# Reshaping a minibinder against dTDP-4-dehydrorhamnose 3,5-epimerase

Our target was dTDP-4-dehydrorhamnose 3,5-epimerase, a bacterial enzyme.

Target sequence: MASVPQGSREHRTVTHVDDRGTVTELFDTRWNWHPDPVCFAYTYTIRQGRAKGWGLHKLHEDRYFLLDGRMEIVCYDVRPDSPTCGQISKIVLSPENPRIVNIPAFVWHVNINIGSGDVRVINFPTQPYDHTNPDKYRLPLDTDLIPYRLDPLIGW

Starting binder: MKRNIVEVIKKRLRQFLEVLKYLPSSKGRIILDIVDEDGELDDLPKDELEEDLSKEYGVDVEIVKKR

Co-folded model of the target and the binder:
Amino acid sequence: MASVPQGSREHRTVTHVDDRGTVTELFDTRWNWHPDPVCFAYTYTIRQGRAKGWGLHKLHEDRYFLLDGRMEIVCYDVRPDSPTCGQISKIVLSPENPRIVNIPAFVWHVNINIGSGDVRVINFPTQPYDHTNPDKYRLPLDTDLIPYRLDPLIGW
Amino acid sequence: MKRNIVEVIKKRLRQFLEVLKYLPSSKGRIILDIVDEDGELDDLPKDELEEDLSKEYGVDVEIVKKR
């Protein structure tokens, strides 16, 4: 059983700390964990008890780093030629294990706040956002089309 | 000859259906996010359009205005 969808990778980040605060480098093309450089970046939040999804992208990948909170990403791979096709996978981002992860294209995903405070995430997708024809497809959280059931009190 | 918002919606729905064919079932509700800068969607009978599109394409369609 694969723990992540085929093609999902990670880079563990380092936080430098001194008496004034911290510095965490989030993306460096020399890390060789992902072939695409940064072309666009944004942050989002998820309130306690809420989730963001289900979502799928045809053309781009998400690349998430957790800034605050605790988040579970549930993935459903629908790529017919993938060894993880038809599998549910879970990725947990938490302060104890800081890393940047990618979600490949054609993988349904939902981002769930599993902590006691707000989740805050920065995303470095592999393409800029197209405001006129967004590369995003959505299903309801309670969909029957994905073989995973979220807690009915979670909403987006 | 001008493109109207209904044809934009139908094109978006066809794009979504291409994704749905990779799922084991296509019976279910989908959310169509429609970019509507000119407010044309506000003038449509949304419930009737959703019902008509759902009947024509065989999926339950919810149309949502993308901001």
């Amino acid at each position: 059983m694969a723990s992540v969808p085929q093609g999902s990778r990670e880079h563990r980040t380092v936080t430098h700390v001194d008496d004034r605060g911290t510095v965490t480098e989030l993306f460096d093309t020399r890390w060789n964990w992902h072939p695409d450089p940064v072309c666009f970046a944004y942050t989002y939040t998820i309130r306690q008890g809420r989730a963001k999804g289900w979502g799928l992208h045809k053309l781009h990948e998400d690349r998430y780093f957790l800034l605050d909170g605790r988040m579970e990403i549930v993935c459903y791979d629908v790529r017919p030629d993938s060894p993880t096709c038809g599998q549910i996978s879970k990725i947990v981002l938490s302060p104890e294990n800081p890393r940047i992860v990618n979600i490949p294209a054609f993988v349904w995903h939902v981002n769930i706040n599993i902590g006691s405070g707000d989740v805050r995430v920065i995303n470095f997708p592999t393409q800029p956002y197209d405001h006129t024809n967004p590369d995003k497809y959505r299903l309801p959280l309670d969909t029957d089309l994905i073989p995973y059931r979220l807690d009915p009190l979670i909403g987006w | 000859m001008k493109r109207n918002i209904v044809e934009v919606i139908k094109k978006r729905l066809r794009q979504f259906l291409e994704v749905l064919k990779y799922l084991p079932s296509s019976k279910g509700r989908i959310i169509l996010d429609i970019v509507d800068e000119d407010g044309e969607l506000d003038d449509l009978p949304k419930d009737e359009l959703e019902e008509d599109l759902s009947k024509e394409y065989g999926v339950d369609v919810e149309i949502v205005k993308k901001r």

Every structure, contact and outcome I describe came from a computer model; none was measured in a laboratory.

## Step 1: R12M, Q15D, I31V, D60P

We began with four substitutions in the binder: R12M and Q15D on helix 1, I31V on strand 1, and D60P on strand 2. Computed binding went down sharply, so the starting design remained the best design so far. Arg12's side chain had hydrogen-bonded to the backbone of target Pro134 and Lys136, and to Tyr137; Met12 held no steady contact. Asp15 gained a salt bridge with target Lys58, but binder Glu18 lost its own. Val31 kept its predecessor's contacts, and residue 60 touched nothing before or after. One likely factor is that methionine has no charge or hydrogen-bonding group to replace arginine's, though four changes came together.

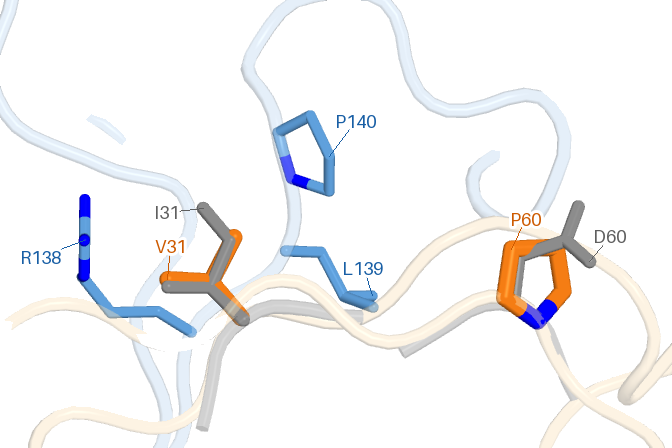
Close-up of I31V and D60P near target Arg138, Leu139 and Pro140, with old side chains gray, new ones orange and target residues blue. Dashes in these pictures mark polar contacts in a single prediction; the description keeps to bonds found in a majority of the models.

## Step 2: V19W

Next came a single substitution, V19W, in the middle of helix 1. Its predicted effect was strongly negative, and the starting design stayed in place. Val19 had packed against target Leu56, Lys58, Trp108 and Tyr137. With tryptophan there, the model could not settle on a placement, so there were no new contacts to read. Tryptophan is far larger than valine, and I would infer that this spot lacked room for it.

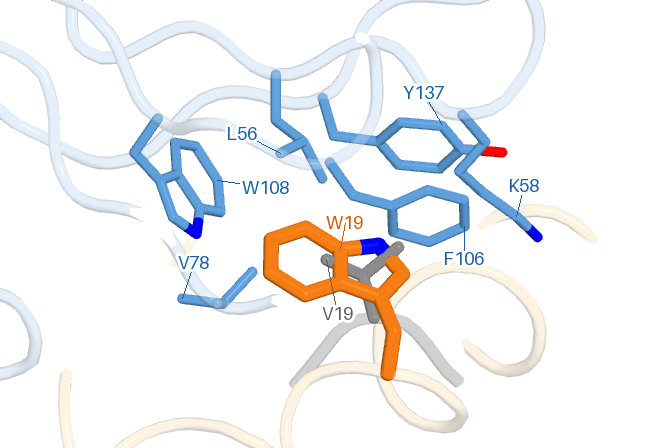
Close-up of V19W with target Leu56, Lys58, Trp108 and Tyr137.

## Step 3: E18W, L20M, G28L, R29L

This step combined E18W and L20M on helix 1 with G28L in the following loop and R29L at the start of strand 1. Predicted affinity fell a long way, and nothing was carried forward. Two salt bridges were at stake: Glu18 with target Lys58, and Arg29 with target Asp142. Leu20 and Gly28 had made only slight contact. The variant's pose was too uncertain to interpret, but neither tryptophan nor leucine can supply the lost charges, which probably hurt.

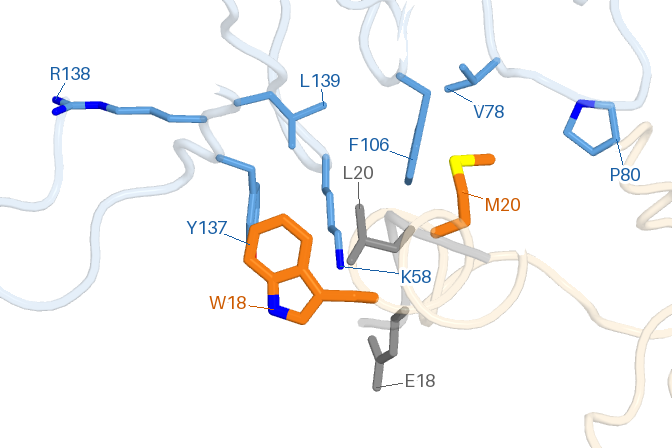
Close-up of E18W and L20M with target Lys58, Tyr137, Arg138 and Leu139.

## Step 4: R12M, L20M, S26G, I31A

Here R12M and L20M on helix 1 joined S26G in the loop and I31A on strand 1. The set was predicted to be highly deleterious, leaving the starting design as our reference. Arg12 had its hydrogen bonds around target Pro134, Lys136 and Tyr137. Ile31 paired backbone to backbone with target Arg138 and packed on Arg138 and Pro140. Ser26 only grazed Leu145. No reliable arrangement emerged for the variant. Alanine offers much less nonpolar surface than isoleucine, a possible contributor that this mixture cannot isolate.

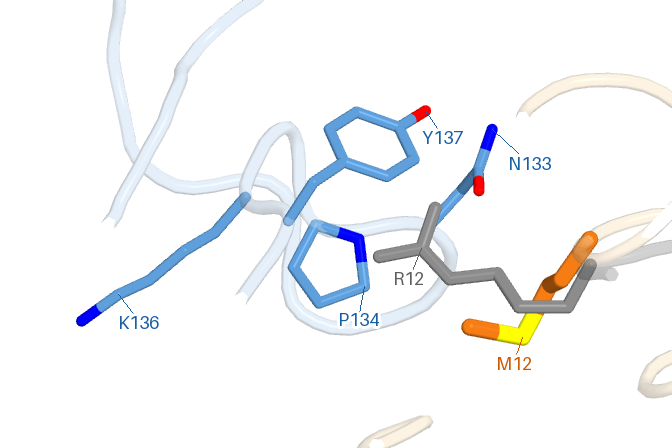
Close-up of R12M, laid onto the earlier design's pose, with target Asn133, Pro134, Lys136 and Tyr137.

## Step 5: L23W

Now a lone substitution in the loop after helix 1: L23W. Computed binding dropped heavily, and we kept the starting design. Leu23 had packed on target Tyr76 and Leu145. Trp23 still met Tyr76 and added Val78, Trp108 and Leu139, but it lost Leu145, while neighboring binder Tyr22 lost Val78. More contacts at one residue did not mean a better design. Perhaps the bulky ring crowded its neighbor.

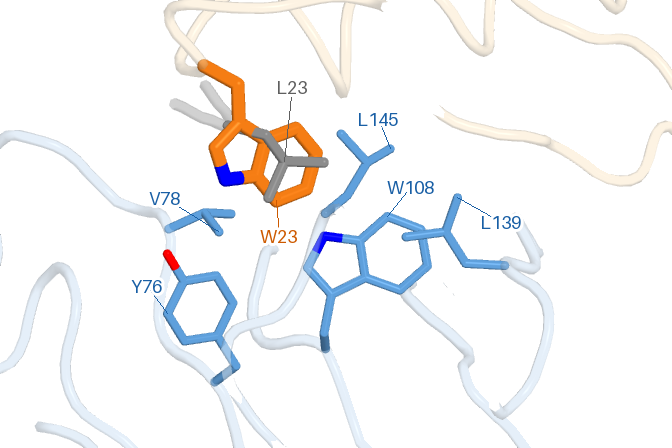
Close-up of L23W with target Tyr76, Val78, Trp108, Leu139 and Leu145.

## Step 6: Q15W, V19R, S25A, I31K

Four substitutions arrived together: Q15W and V19R on helix 1, S25A in the loop, and I31K on strand 1. Their joint effect was predicted to be strongly negative, so none was kept. Val19 and Ile31 had both made nonpolar contacts, and Gln15's backbone had hydrogen-bonded to target Lys58. The model gave no trustworthy placement for the replacements. Still, V19R and I31K put positive charges close to target Lys58 and Arg138, also positive, so repulsion is a reasonable suspicion.

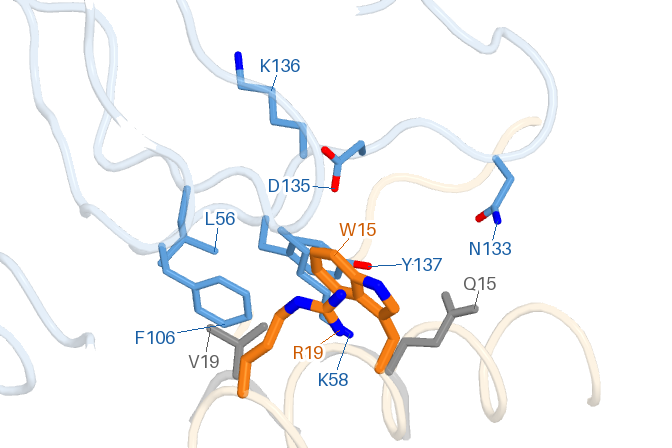
Close-up of V19R and Q15W, laid onto the earlier design's pose, with target Leu56, Lys58, Lys136 and Tyr137.

## Step 7: L23M

We returned to loop position 23 with one substitution, L23M. This time predicted affinity rose, and the variant became the best design so far. Met23 kept the contact with target Leu145 and gained Trp108, while the listed contact with Tyr76 disappeared. Methionine is nonpolar like leucine, and slimmer than tryptophan, which may be why it suited this greasy patch.

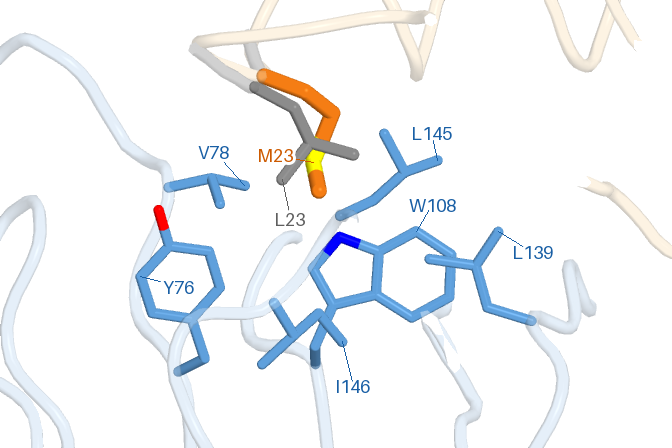
Close-up of L23M with target Tyr76, Val78, Trp108 and Leu145.

## Step 8: R12Y, F16Y

On top of Met23, we tried two tyrosines on helix 1: R12Y and F16Y. The pair was predicted to be deleterious, though less drastically than the earlier failures, and the Met23 design stood. Tyr12 kept a hydrogen bond to the backbone of target Lys136 but lost the one to Pro134. Tyr16 gained a hydrogen bond to the backbone of Arg138 yet gave up packing on Leu139. Phe16 sat among largely nonpolar neighbors, so the added hydroxyl may have cost more than it returned; the two effects were not separated.

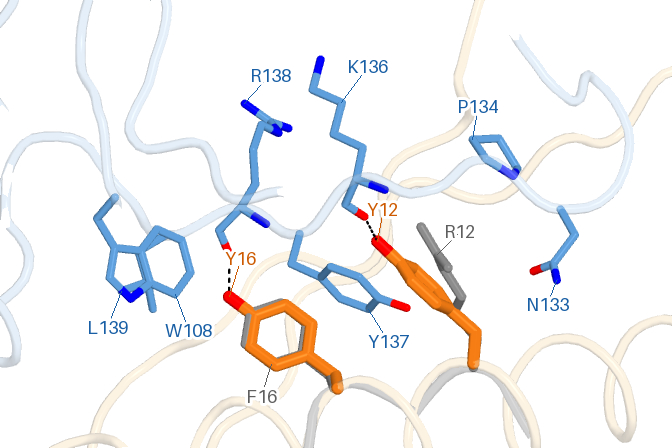
Close-up of F16Y and R12Y with target Trp108, Pro134, Lys136, Tyr137, Arg138 and Leu139.

## Step 9: Y22L, S25N

This step paired Y22L, at the end of helix 1, with S25N in the loop. Together they were predicted to be beneficial, and both were carried forward. Leu22 packed on the same three target residues as Tyr22 had: Val78, Pro80 and Phe106. Asn25 did something new, hydrogen-bonding through its side chain to the backbone of Asp144 and packing on Leu145, which Ser25 had only brushed. That added polar contact may have helped, but we cannot divide the credit.

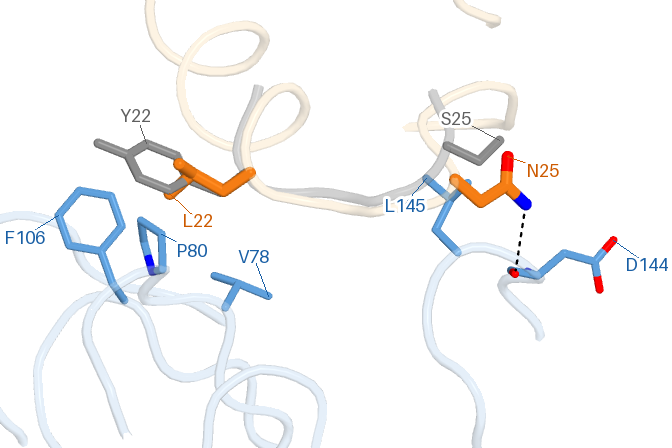
Close-up of Y22L and S25N with target Val78, Pro80, Phe106, Asp144 and Leu145.

## Step 10: Q15F, N25M, I30T, I31V

Four more followed: Q15F on helix 1, N25M in the loop, and I30T and I31V on strand 1. Computed binding went down steeply, and the Leu22/Asn25 design remained our reference. Asn25 had just acquired its hydrogen bond to target Asp144, and Ile30 packed on Leu139. The modelled pose was too unsure to show what replaced them. Methionine cannot make asparagine's side-chain hydrogen bond, and threonine is more polar than isoleucine; either could have contributed.

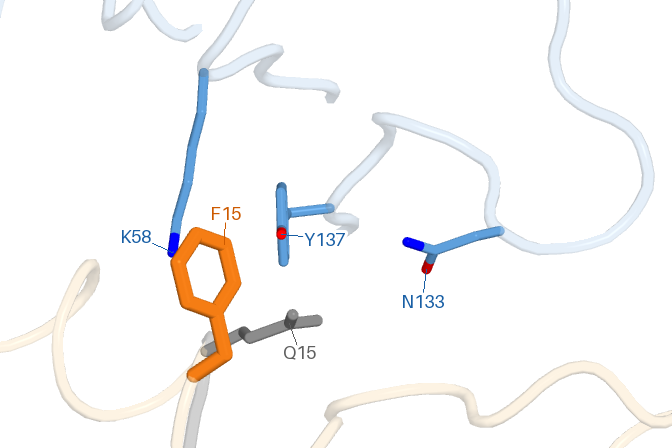
Close-up of Q15F, laid onto the earlier design's pose, with target Lys58, Asn133 and Tyr137.

## Step 11: Q15D

Q15D was then tested alone on helix 1. It was predicted to be neutral, so it was not adopted. Before and after, residue 15 hydrogen-bonded through its backbone to target Lys58 and packed on Tyr137. Since that hydrogen bond does not come from the side chain, it is understandable that this exchange mattered little.

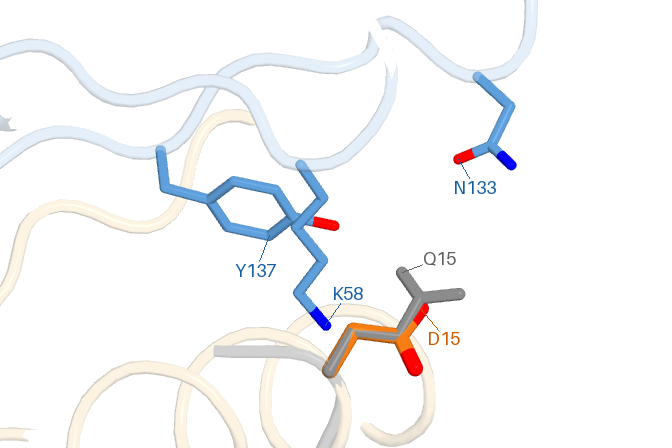
Close-up of Q15D with target Lys58, Asn133 and Tyr137.

## Step 12: E18R, L22E

Two charge-altering substitutions on helix 1 came next: E18R and L22E. The predicted effect was severely negative, and we discarded both. Arg18 had no steady contact where Glu18 had bridged to target Lys58. Glu22 kept Pro80 but lost Val78 and Phe106. Small gains by binder Val19 and Met23 did not rescue the design. The likely theme is misplaced charge: positive beside positive at 18, and charge in a nonpolar patch at 22.

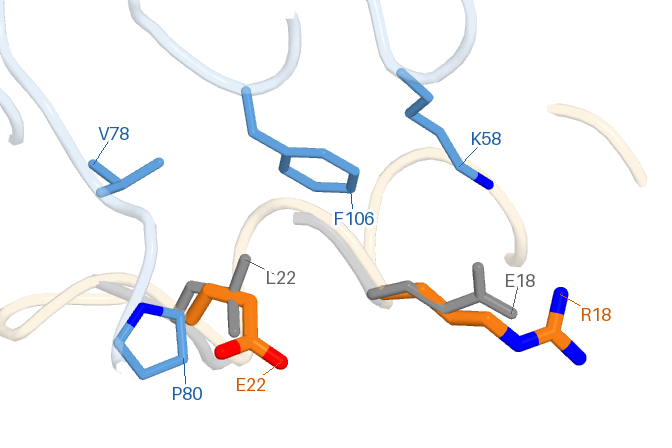
Close-up of L22E and E18R with target Lys58, Val78, Pro80 and Phe106.

## Step 13: V35P

V35P changed one residue in the loop after strand 1. The prediction barely moved, and the best design so far kept its valine. Both side chains packed on target Thr132 and Pro134. Both are compact and nonpolar, which probably explains the tie.

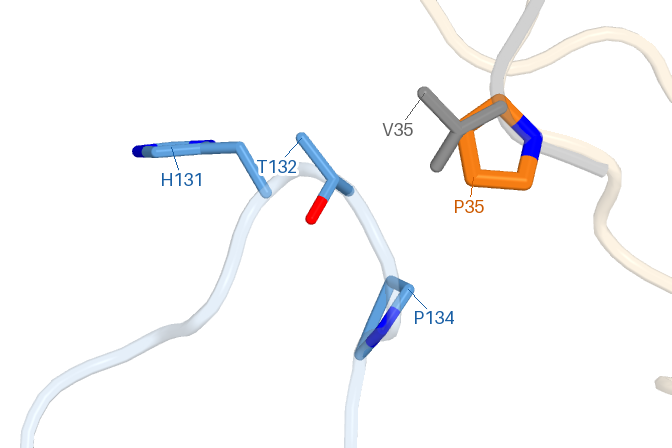
Close-up of V35P with target His131, Thr132 and Pro134.

## Step 14: V19F, R29E

We then combined V19F on helix 1 with R29E on strand 1. Predicted affinity fell dramatically, so neither survived. Val19 had packed on target Leu56, Lys58 and Trp108, and Arg29 had bridged to Asp142. The new arrangement could not be read with confidence. Glutamate shares Asp142's negative charge, so R29E would be expected to swap attraction for repulsion, though V19F may share the blame.

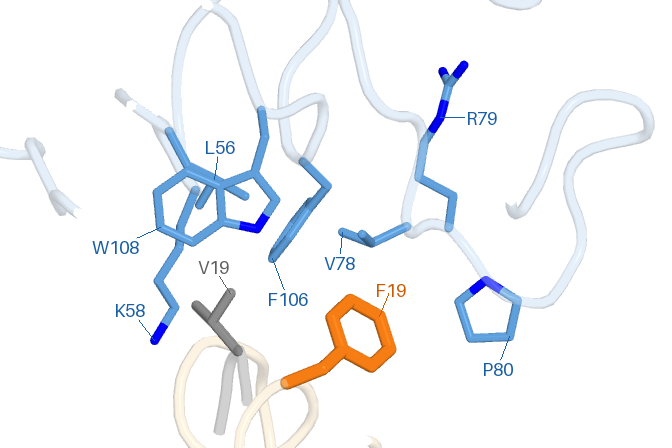
Close-up of V19F with target Leu56, Lys58, Phe106 and Trp108.

## Step 15: E18L

E18L gave helix position 18 a test of its own. It was predicted to be very deleterious, and Glu18 stayed. Leu18 only skimmed target Lys58, where glutamate had formed a salt bridge. With no other substitution involved, the lost charge pairing is the most natural explanation.

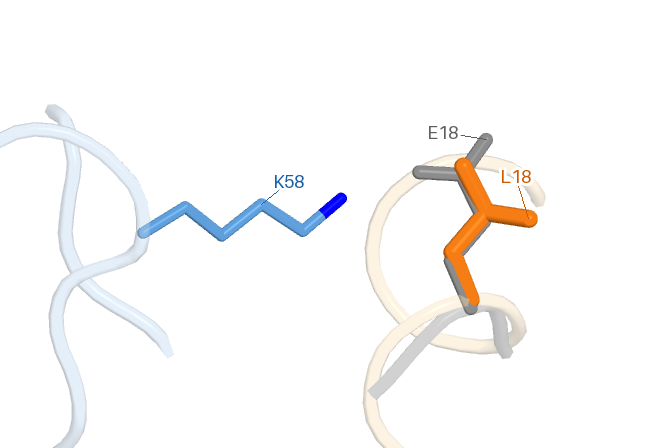
Close-up of E18L with target Lys58.

## Step 16: R12K, V19I, G58D, K66I

This set held R12K and V19I on helix 1, plus G58D and K66I in loops. Computed binding went up, and all four substitutions entered the best design so far. Lys12 kept the side-chain hydrogen bonds to the backbone of target Pro134 and Lys136, and packed on Tyr137. Ile19 kept Val19's contacts and added Tyr137. Residue 58 touched nothing either way. Lys66 had sat near Arg138, a like charge, so its removal may have eased repulsion. Binder Arg67 also gained a hydrogen bond to the backbone of His131. Which change mattered most is unknown.

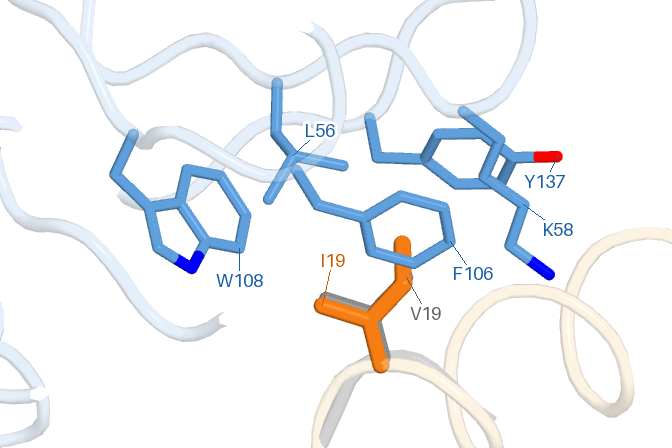
Close-up of V19I with target Leu56, Lys58, Phe106, Trp108 and Tyr137.

## Step 17: K27N, R29W, I31E, V35L

The last set was K27N in a loop, R29W and I31E on strand 1, and V35L in the loop beyond. Computed binding collapsed, and the previous design held. Trp29 lost the salt bridge with target Asp142. Glu31 gained one with Arg138 but lost the backbone pairing there. Leu35 let go of Pro134, Arg67 lost His131, and Asn27 touched Leu145 as lightly as Lys27 had. Losing Arg29's charge is one plausible cause among several.

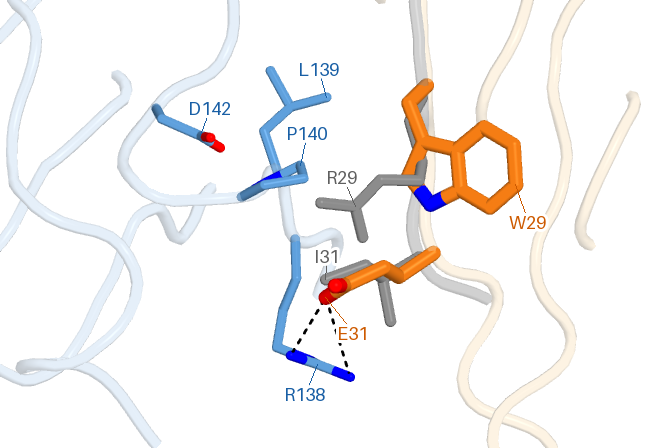
Close-up of I31E and R29W with target Arg138, Leu139, Pro140 and Asp142.

## The final design

The overall best was the design from step 16, with a large predicted improvement over the start. It carried R12K, V19I, Y22L, L23M, S25N, G58D and K66I.

Final binder: MKRNIVEVIKKKLRQFLEILKLMPNSKGRIILDIVDEDGELDDLPKDELEEDLSKEYDVDVEIVKIR

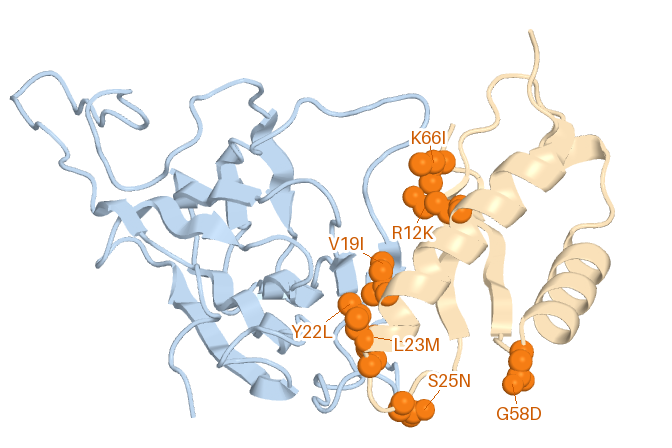
The whole final complex, with the target pale blue, the binder pale orange, and side chains that differ from the start shown as orange spheres.

## What this target wants from a binder

The predictions favor a helix with a nonpolar face. Position 19 wants a medium-sized aliphatic residue, valine or isoleucine: tryptophan failed alone, while phenylalanine and arginine failed in mixed sets. Position 22 suits leucine against target Val78, Pro80 and Phe106, and glutamate looked unwelcome. Position 23 favors methionine over leucine, and clearly not tryptophan. Phenylalanine at 16 is worth keeping, though its tyrosine test was shared.

Charge belongs at the edges. Glutamate at 18, facing target Lys58, has the clearest support. Arginine at 29, facing Asp142, was lost only in failing sets, so its case is suggestive. Position 12 seems to want a long, positively charged side chain that reaches the backbone of Pro134 and Lys136.

On strand 1, isoleucines at 30 and 31 look safest, but every test there was mixed. Asparagine at 25 arrived in a successful pair. Positions 15 and 35 have some freedom: aspartate and proline, respectively, were neutral alone. Above all, the predictions warn against oversized rings in the nonpolar patch, and against charges placed beside their own kind.